The starting design is an antibody Fv directed at a PilZ domain-containing protein from Terrihabitans.

Target sequence: MDPADNKRRSPRMRTMKGASVILPGSASAFSCVMRNLSEHGALVELPSTIGIPGAVILQTQDGTLNRHCRVVWRTEVRLGLEFTD

Starting design: VH: DVQLQESGPSLVKPSQTLSLTCSVTGDSVGNGAWSWIRKFPGNRLEYMGYVDDDGRSGYNPSLKSRISITRDTSKNQYYLDLNSVTTEDTATYYCANETLAYWGQGTLVTVSA VL: DIVLTQSPATLSVTPGNSVSLSCRASQSIEEQLHWYQQKSHESPRLLIKFANTLESGIPSRFSGSGSGTDFTLSINSVETEDFGMYFCQQNNQFPPTFGGGTKLEIK

Co-folded model of the target and the binder:
């Protein structure tokens, strides 16, 4: 059963998918784990968020997701991503 | 519709632990990360740290081992403990959501003998 | 830590005039710069996110510009309700940091 629908919040799906955060322009890629996914964004976890710019590409290892993102918040090990494409 | 409210003592003696509670309504403390920020006399703001949806915490290195942020999802609250306070910890303490878009009203804590 | 330097420290203005407030970052923070207003005895209120995006419910006389290291908050035709403190805040690198603030006061 999906969580209660709230027009201010998209439903979130918890996940543990392997993924990559790709830095446009430098082609650098950083391994991450995608912790949840919604219609509008994703939460990812990395060993460190130092050096990750505000615009990134999120790709899942299984090929099911490939999206341009903006970082909307971060901790030392997590990025909140908003899809921009 | 997210609301946060700080509560706790307004006066703490030096060397004691400052302990505050943030009560959250309109969202679950188990969703996302939840932050503490303080404002010193003279208007300097300092981000203190957070507790996330897995119950893990992260802290501003400036506070190092003095700080602990925890949560209780059954009460929909999260907590700040700041150990070994001095008068320089006198500040208004705010709780806030992970994007710092929603803030509590703030609570002034004075550290004085 | 990323240092944000706001200037001027105090800005006196007659209502109806326009003002600009400066925030400079110690290193590039791209567009990861947010602006807050804080009136006496209130909590901070988010005005502008990502350098130039107006938060819902904020009057259109507020605008933001800049990227990289130099950012500006502009208020066109200041109203009496606008007096108070203004802070910039970055989230390009943990921990988030705040500027020292600009006090906007009536001339």
């Amino acid at each position: 059963m999906d969580p209660a629908d709230n027009k201010r919040r998209s439903p979130r799906m918890r996940t543990m998918k392997g993924a990559s955060v790709i830095l446009p322009g430098s082609a650098s890629a950083f391994s991450c784990v995608m912790r949840n996914l919604s219609e509008h964004g994703a939460l990812v976890e990395l060993p460190s968020t130092i050096g990750i710019p505000g615009a990134v590409i999120l790709q899942t290892q299984d090929g099911t997701l490939n999206r341009h993102c903006r970082v909307v918040w971060r901790t030392e090990v997590r990025l909140g991503l908003e899809f921009t494409d | 519709d997210v609301q946060l409210q700080e509560s706790g003592p307004s006066l703490v003696k030096p060397s004691q632990t400052l302990s505050l509670t943030c009560s959250v309504t309109g969202d679950s403390v188990g969703n996302g990360a939840w932050s503490w920020i303080r404002k010193f006399p003279g208007n300097r703001l300092e981000y203190m740290g957070y507790v996330d949806d897995d119950g893990r915490s992260g802290y501003n290195p400036s506070l190092k081992s003095r700080i602990s942020i925890t949560r209780d999802t059954s009460k929909n609250q999260y907590y700040l403990d700041l150990n070994s306070v001095t008068t320089e910890d006198t500040a208004t303490y705010y709780c806030a959501n992970e994007t710092l878009a929603y803030w509590g009203q703030g609570t002034l804590v004075t550290v004085s003998a | 830590d990323i240092v944000l330097t706001q200037s001027p420290a105090t800005l006196s203005v007659t209502p109806g005039n326009s003002v600009s407030l400066s925030c400079r970052a110690s290193q590039s923070i791209e567009e990861q710069l947010h602006w807050y207003q804080q009136k006496s005895h209130e909590s901070p209120r988010l005005l502008i996110k990502f350098a130039n995006t107006l938060e819902s419910g904020i009057p259109s006389r507020f605008s933001g510009s800049g990227s990289g290291t130099d950012f500006t908050l502009s208020i066109n035709s200041v109203e009496t309700e606008d007096f108070g403190m203004y802070f910039c805040q970055q989230n390009n690198q943990f921990p988030p940091t705040f500027g020292g603030g600009t006090k906007l006061e009536i001339k």

Numbering is sequential along each chain; residues marked VH or VL are the binder's, and all others are the target's. VH CDR-H2 sets three aspartates against Arg78, CDR-H3 rests on Trp73, and VL covers Pro53, Gly54 and much of the stretch from Arg70 to Glu76. All structures and binding outcomes here are computed, not measured. Each design is compared with the template, the best design up to that point.

## Design 1: VH 50 and VL 92

VH Tyr50Glu replaces a ring that packs on Thr75 and hydrogen-bonds to Glu76, while VL Asn92Arg replaces a residue whose backbone bonds to Arg74. The pair is expected to enhance affinity, and this becomes the template.

VH Glu50 keeps only the Thr75 contact. VL Arg92 retains the backbone bond and, despite its like charge near Arg74, reaches Pro53 and hydrogen-bonds to the Ile52 backbone. That reach may help, but this design cannot separate the two changes.

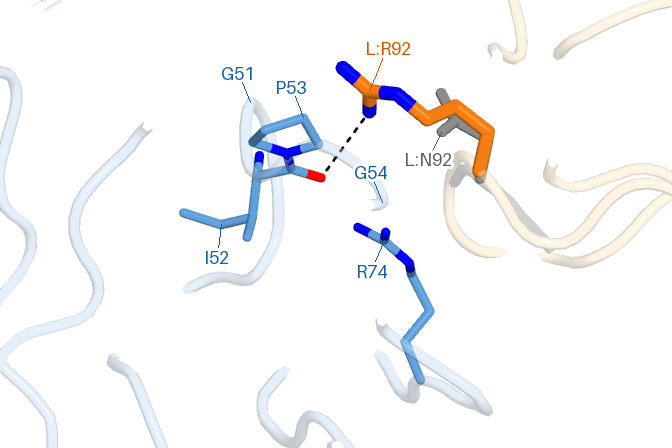
VL Asn92Arg beside Ile52, Pro53 and Arg74, with the old side chain gray, the new one orange and target residues blue. These views use one predicted model apiece and draw its polar contacts as dashes; the description keeps to bonds found in a majority of the models.

## Design 2: VL 50

VL Phe50His alters the ring lying against Arg70 and Val72. The design underperforms in silico.

Histidine keeps both contacts and bonds to the Val71 backbone, and VL Asn91 gains a bond to the Val72 backbone. These additions apparently do not compensate for making the ring more polar.

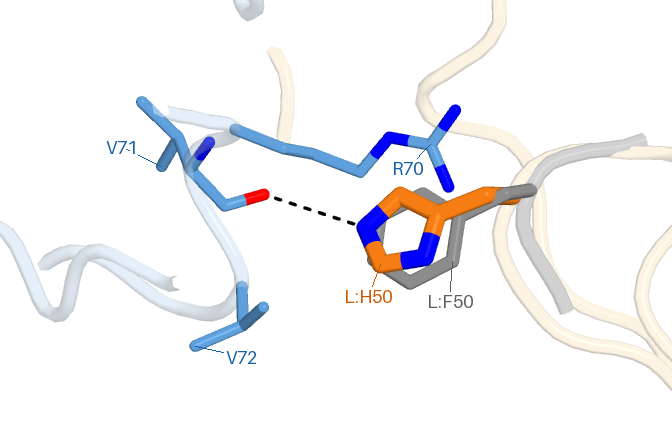
VL Phe50His with Arg70, Val71 and Val72.

## Design 3: VL 93

VL Gln93Ile changes a residue that only grazes Arg74. A much weaker binder is expected.

Isoleucine grazes Arg74 too, so the contacts leave the loss unexplained.

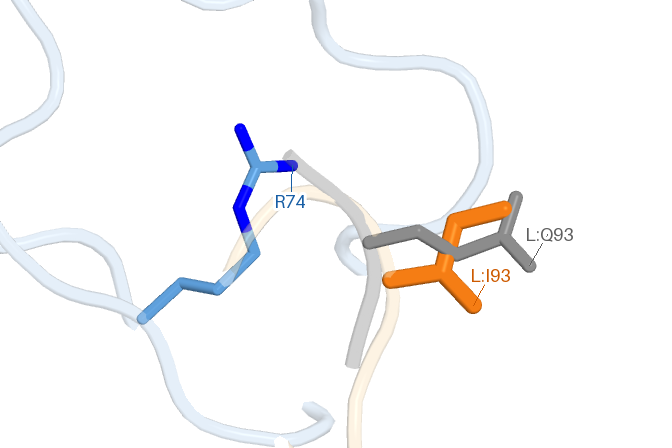
VL Gln93Ile near Arg74.

## Design 4: VH 52 and 53

VH Asp52Asn and VH Asp53Leu neutralize two residues that form salt bridges with Arg78; the second also hydrogen-bonds to Asn36. Together they are expected to reduce affinity sharply.

VH Asn52 merely packs on Arg78, and VH Leu53 just brushes its surroundings. Although VL Asn91 gains contacts with Val72 and Trp73, losing both salt bridges probably dominates.

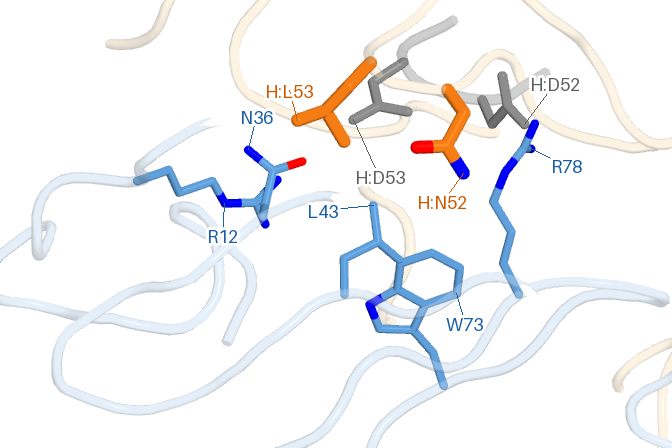
VH Asp52Asn and Asp53Leu among Asn36, Leu43, Trp73 and Arg78.

## Design 5: VH 33

VH Ala33Tyr enlarges a small residue resting on Trp73. The result is expected to be a weaker binder.

Tyrosine touches Leu43, Trp73 and Thr75 and hydrogen-bonds to Arg78. More contact need not mean a better fit: the ring may crowd a space suited to a methyl group.

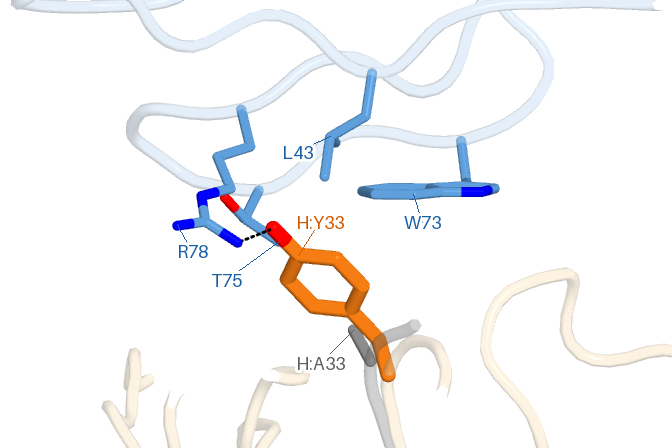
VH Ala33Tyr with Leu43, Trp73, Thr75 and Arg78.

## Design 6: VL 94

VL Phe94Lys swaps out the ring covering Thr75 and Glu76. In silico, it underperforms the template.

Lysine stays on Thr75 but forms no salt bridge with Glu76, and VH Asp53 trades Asn36 for Arg35. A broad ring seems to cover this loop better than a flexible, charged chain.

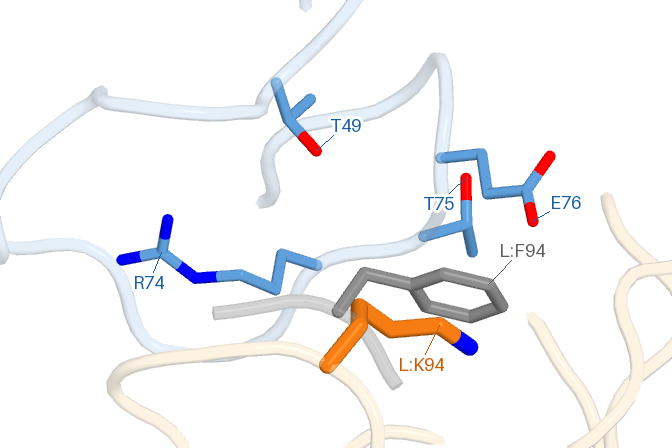
VL Phe94Lys beside Thr75 and Glu76.

## Design 7: VL 50

VL Phe50Tyr adds a hydroxyl to the ring on Arg70 and Val72. Predicted affinity falls steeply.

Tyrosine packs on the same residues, so the contacts give no clear cause. Taken with histidine, it suggests that this site prefers a nonpolar ring.

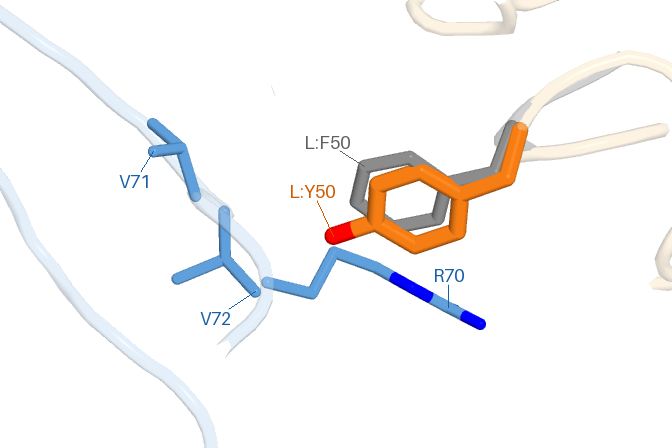
VL Phe50Tyr with Arg70, Val71 and Val72, the old binder overlaid on the new pose.

## Design 8: VL 32

VL Gln32Val shortens a side chain that packs on Gly54 and hydrogen-bonds to the Val71 backbone. This is expected to reduce affinity greatly.

The complex cannot be modelled with confidence, so its new contacts are uncertain. Valine's side chain cannot hydrogen-bond, and the design may have lost an anchor.

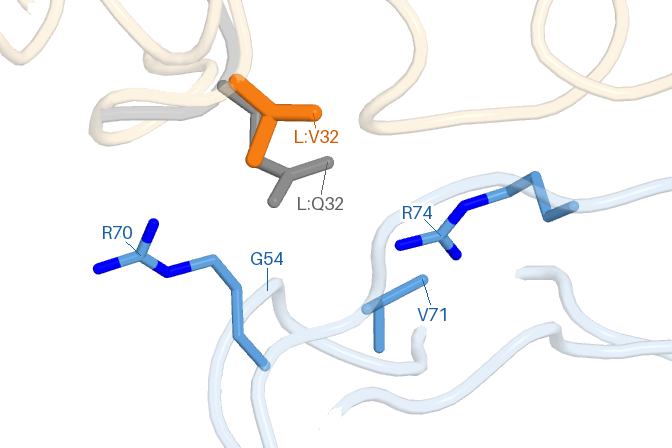
VL Gln32Val near Gly54, Arg70, Val71 and Arg74.

## Design 9: VH 99 and VL 93

VH Thr99Asn changes a residue packed against Trp73, and VL Gln93Leu one that skims Arg74. The design underperforms badly in silico.

The binder shifts, leaving VH Asn99 in faint contact with Val72 and VL Leu93 still skimming Arg74. Lost Trp73 packing may matter, but so may the second hydrophobic replacement tried at VL 93.

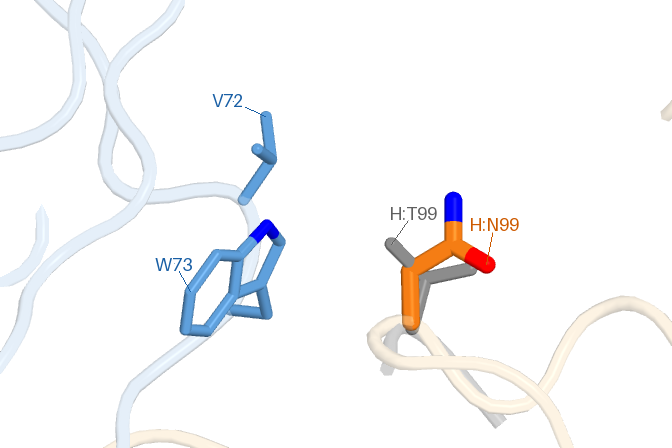
VH Thr99Asn beside Val72 and Trp73.

## Design 10: VH 31

VH Asn31Asp puts a negative charge on a residue that lightly touches Arg12. The design is expected to be a stronger binder and becomes the template.

Aspartate makes no stable contact that would explain this. Longer-range attraction to the arginine-rich segment around Arg12 is one possibility.

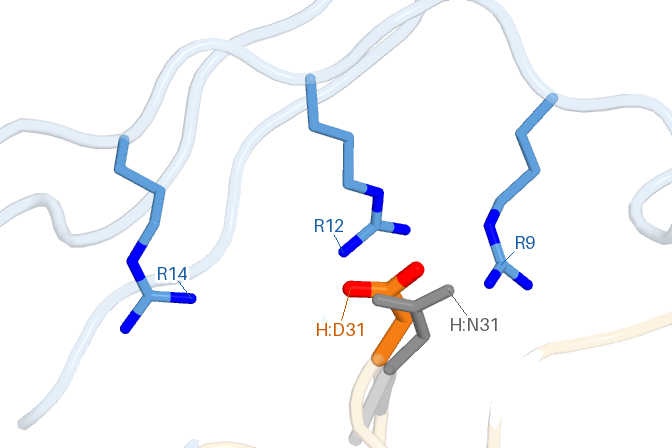
VH Asn31Asp with Arg9, Arg12 and Arg14.

## Design 11: VH 102 and VL 92

VH Tyr102Ser removes a ring that grazes Lys7, and VL Arg92Gly removes the side chain reaching Ile52 and Pro53. A far weaker binder is expected.

VH Ser102 has no lasting contact, VL Gly92 keeps only the backbone bond to Arg74, and VH Thr99 leaves Trp73. Losing the arginine's reach plausibly contributes, though either change could be responsible.

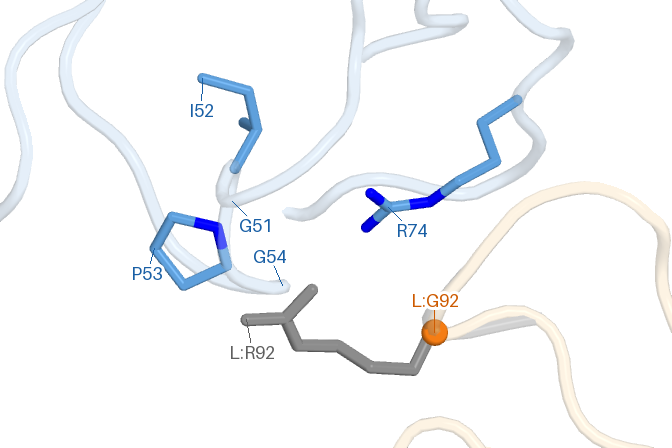
VL Arg92Gly with Ile52, Pro53 and Arg74.

## Design 12: VH 98

VH Glu98Pro replaces a residue that both packs on Trp73 and hydrogen-bonds to it. The design outperforms in silico and is the new template.

Proline keeps the packing without the bond, and the binder repositions. VH Asp31 now forms a salt bridge with Arg12 and VH Asp53 with Arg35, while VH Asp53 and VH Asp54 release Arg14. Proline may hold CDR-H3 in a shape that favors this arrangement.

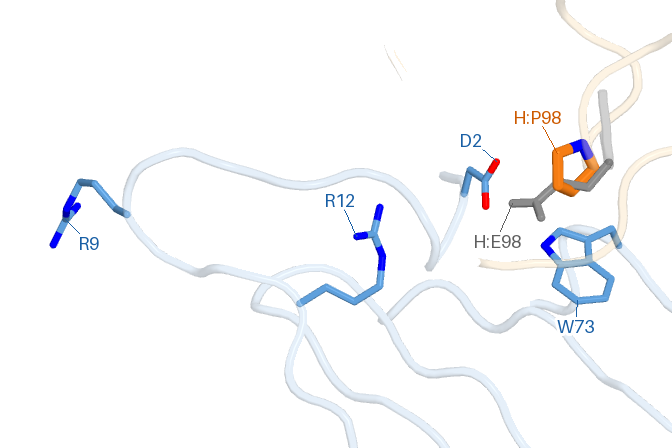
VH Glu98Pro with Asp2, Arg9, Arg12 and Trp73.

## Design 13: VL 92

VL Arg92Asn restores the starting residue in place of the arginine contacting Ile52, Pro53 and Arg74. The reversal is expected to reduce affinity.

The pose moves, and only the backbone bond to Arg74 remains at this position. Because this change stands alone, it supports a real contribution from arginine, probably through its reach to Ile52 and Pro53.

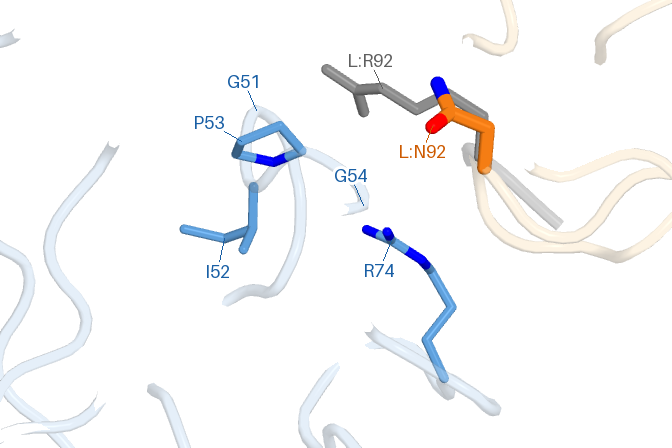
VL Arg92Asn with Ile52, Pro53 and Arg74.

## Design 14: VH 98

VH Pro98Leu exchanges the ring on Trp73 for a larger, more flexible side chain. It underperforms by a wide margin in silico.

Leucine finds no consistent contact, and the binder shifts. VH Asp53 loses its salt bridges to Arg35 and Arg78, though CDR-H2 picks up Asn36 and Glu45. Proline's advantage therefore seems to lie in shape rather than hydrophobicity alone.

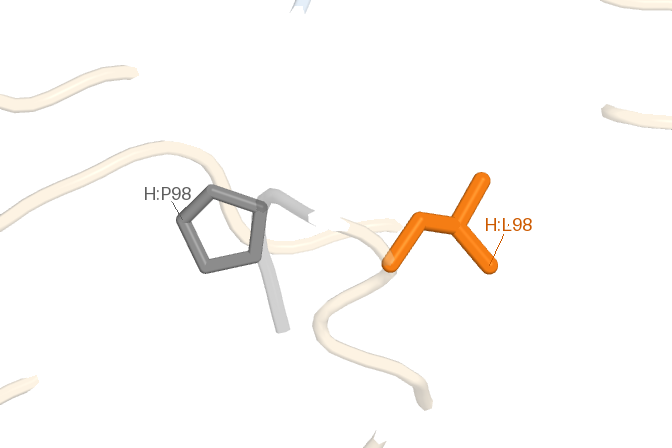
VH Pro98Leu with the old binder overlaid on the new pose and no target residue close enough to draw.

## Design 15: VH 52

VH Asp52Asn, now alone, neutralizes a residue that packs on Arg78 and forms a salt bridge with it. Expected affinity drops.

Asparagine preserves the packing but not the bridge; VH Asp54 also loses Arg35, and VH Arg56 loses Val77. With side-chain size nearly unchanged, charge is the likely cause.

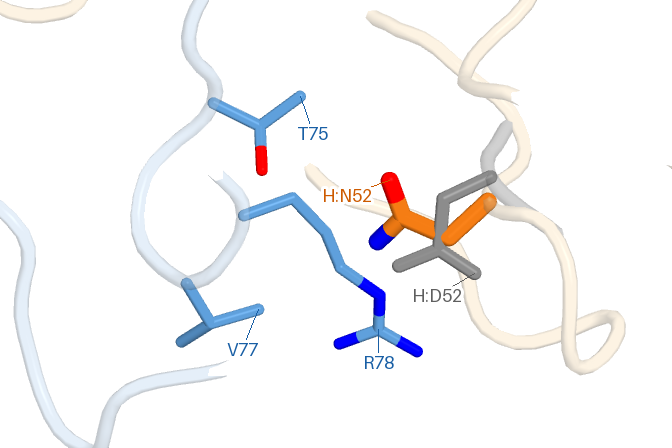
VH Asp52Asn with Thr75, Val77 and Arg78.

## Design 16: VH 31

VH Asp31Glu lengthens the acid that bridges Arg12 and Arg14. Predicted affinity is essentially unchanged, and the template stays.

In a shifted pose, glutamate keeps Arg12 but loses Arg14. Charge appears to matter more here than length.

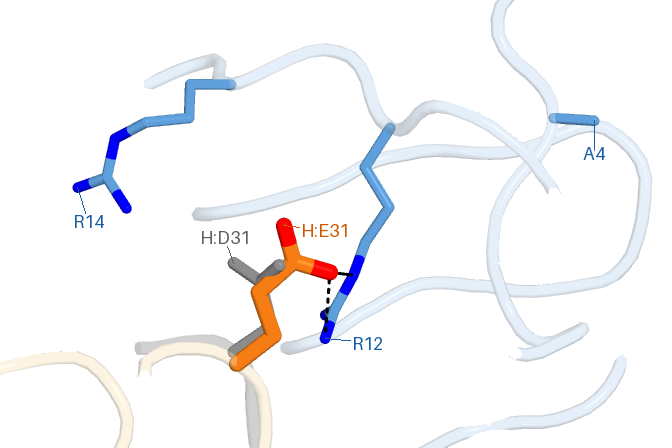
VH Asp31Glu with Ala4, Arg12 and Arg14.

## What the target wants

Design 12 is the best overall, carrying VH Asn31Asp, VH Tyr50Glu, VH Glu98Pro and VL Asn92Arg. Its interface is confidently modelled, and it is expected to be a much stronger binder than the starting design.

Final design: VH: DVQLQESGPSLVKPSQTLSLTCSVTGDSVGDGAWSWIRKFPGNRLEYMGEVDDDGRSGYNPSLKSRISITRDTSKNQYYLDLNSVTTEDTATYYCANPTLAYWGQGTLVTVSA VL: DIVLTQSPATLSVTPGNSVSLSCRASQSIEEQLHWYQQKSHESPRLLIKFANTLESGIPSRFSGSGSGTDFTLSINSVETEDFGMYFCQQNRQFPPTFGGGTKLEIK

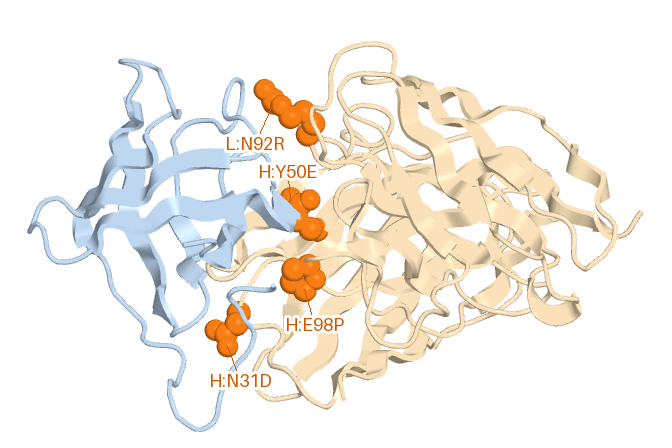
The final complex, with the target pale blue, the binder pale orange and side chains that differ from the start as orange spheres.

The predictions favor acids facing the target's arginines: aspartate or glutamate at VH 31 for Arg12, and aspartates at VH 52 to 54 for Arg78 and Arg35. Against Trp73, they favor compact residues, VH Ala33 and VH Pro98. VH Glu50 sits on Thr75, but its own contribution is untested.

In VL, they favor nonpolar rings at 50 for Arg70 and Val72 and at 94 for Thr75 and Glu76. Long hydrogen-bonding side chains suit the exposed backbone, with VL Gln32 reaching Val71 and VL Arg92 reaching Ile52.

They disfavor neutralizing the CDR-H2 acids, adding bulk beside Trp73, making the VL 50 ring polar, shortening VL 32 or 92, and replacing VL Gln93 with a hydrophobic residue.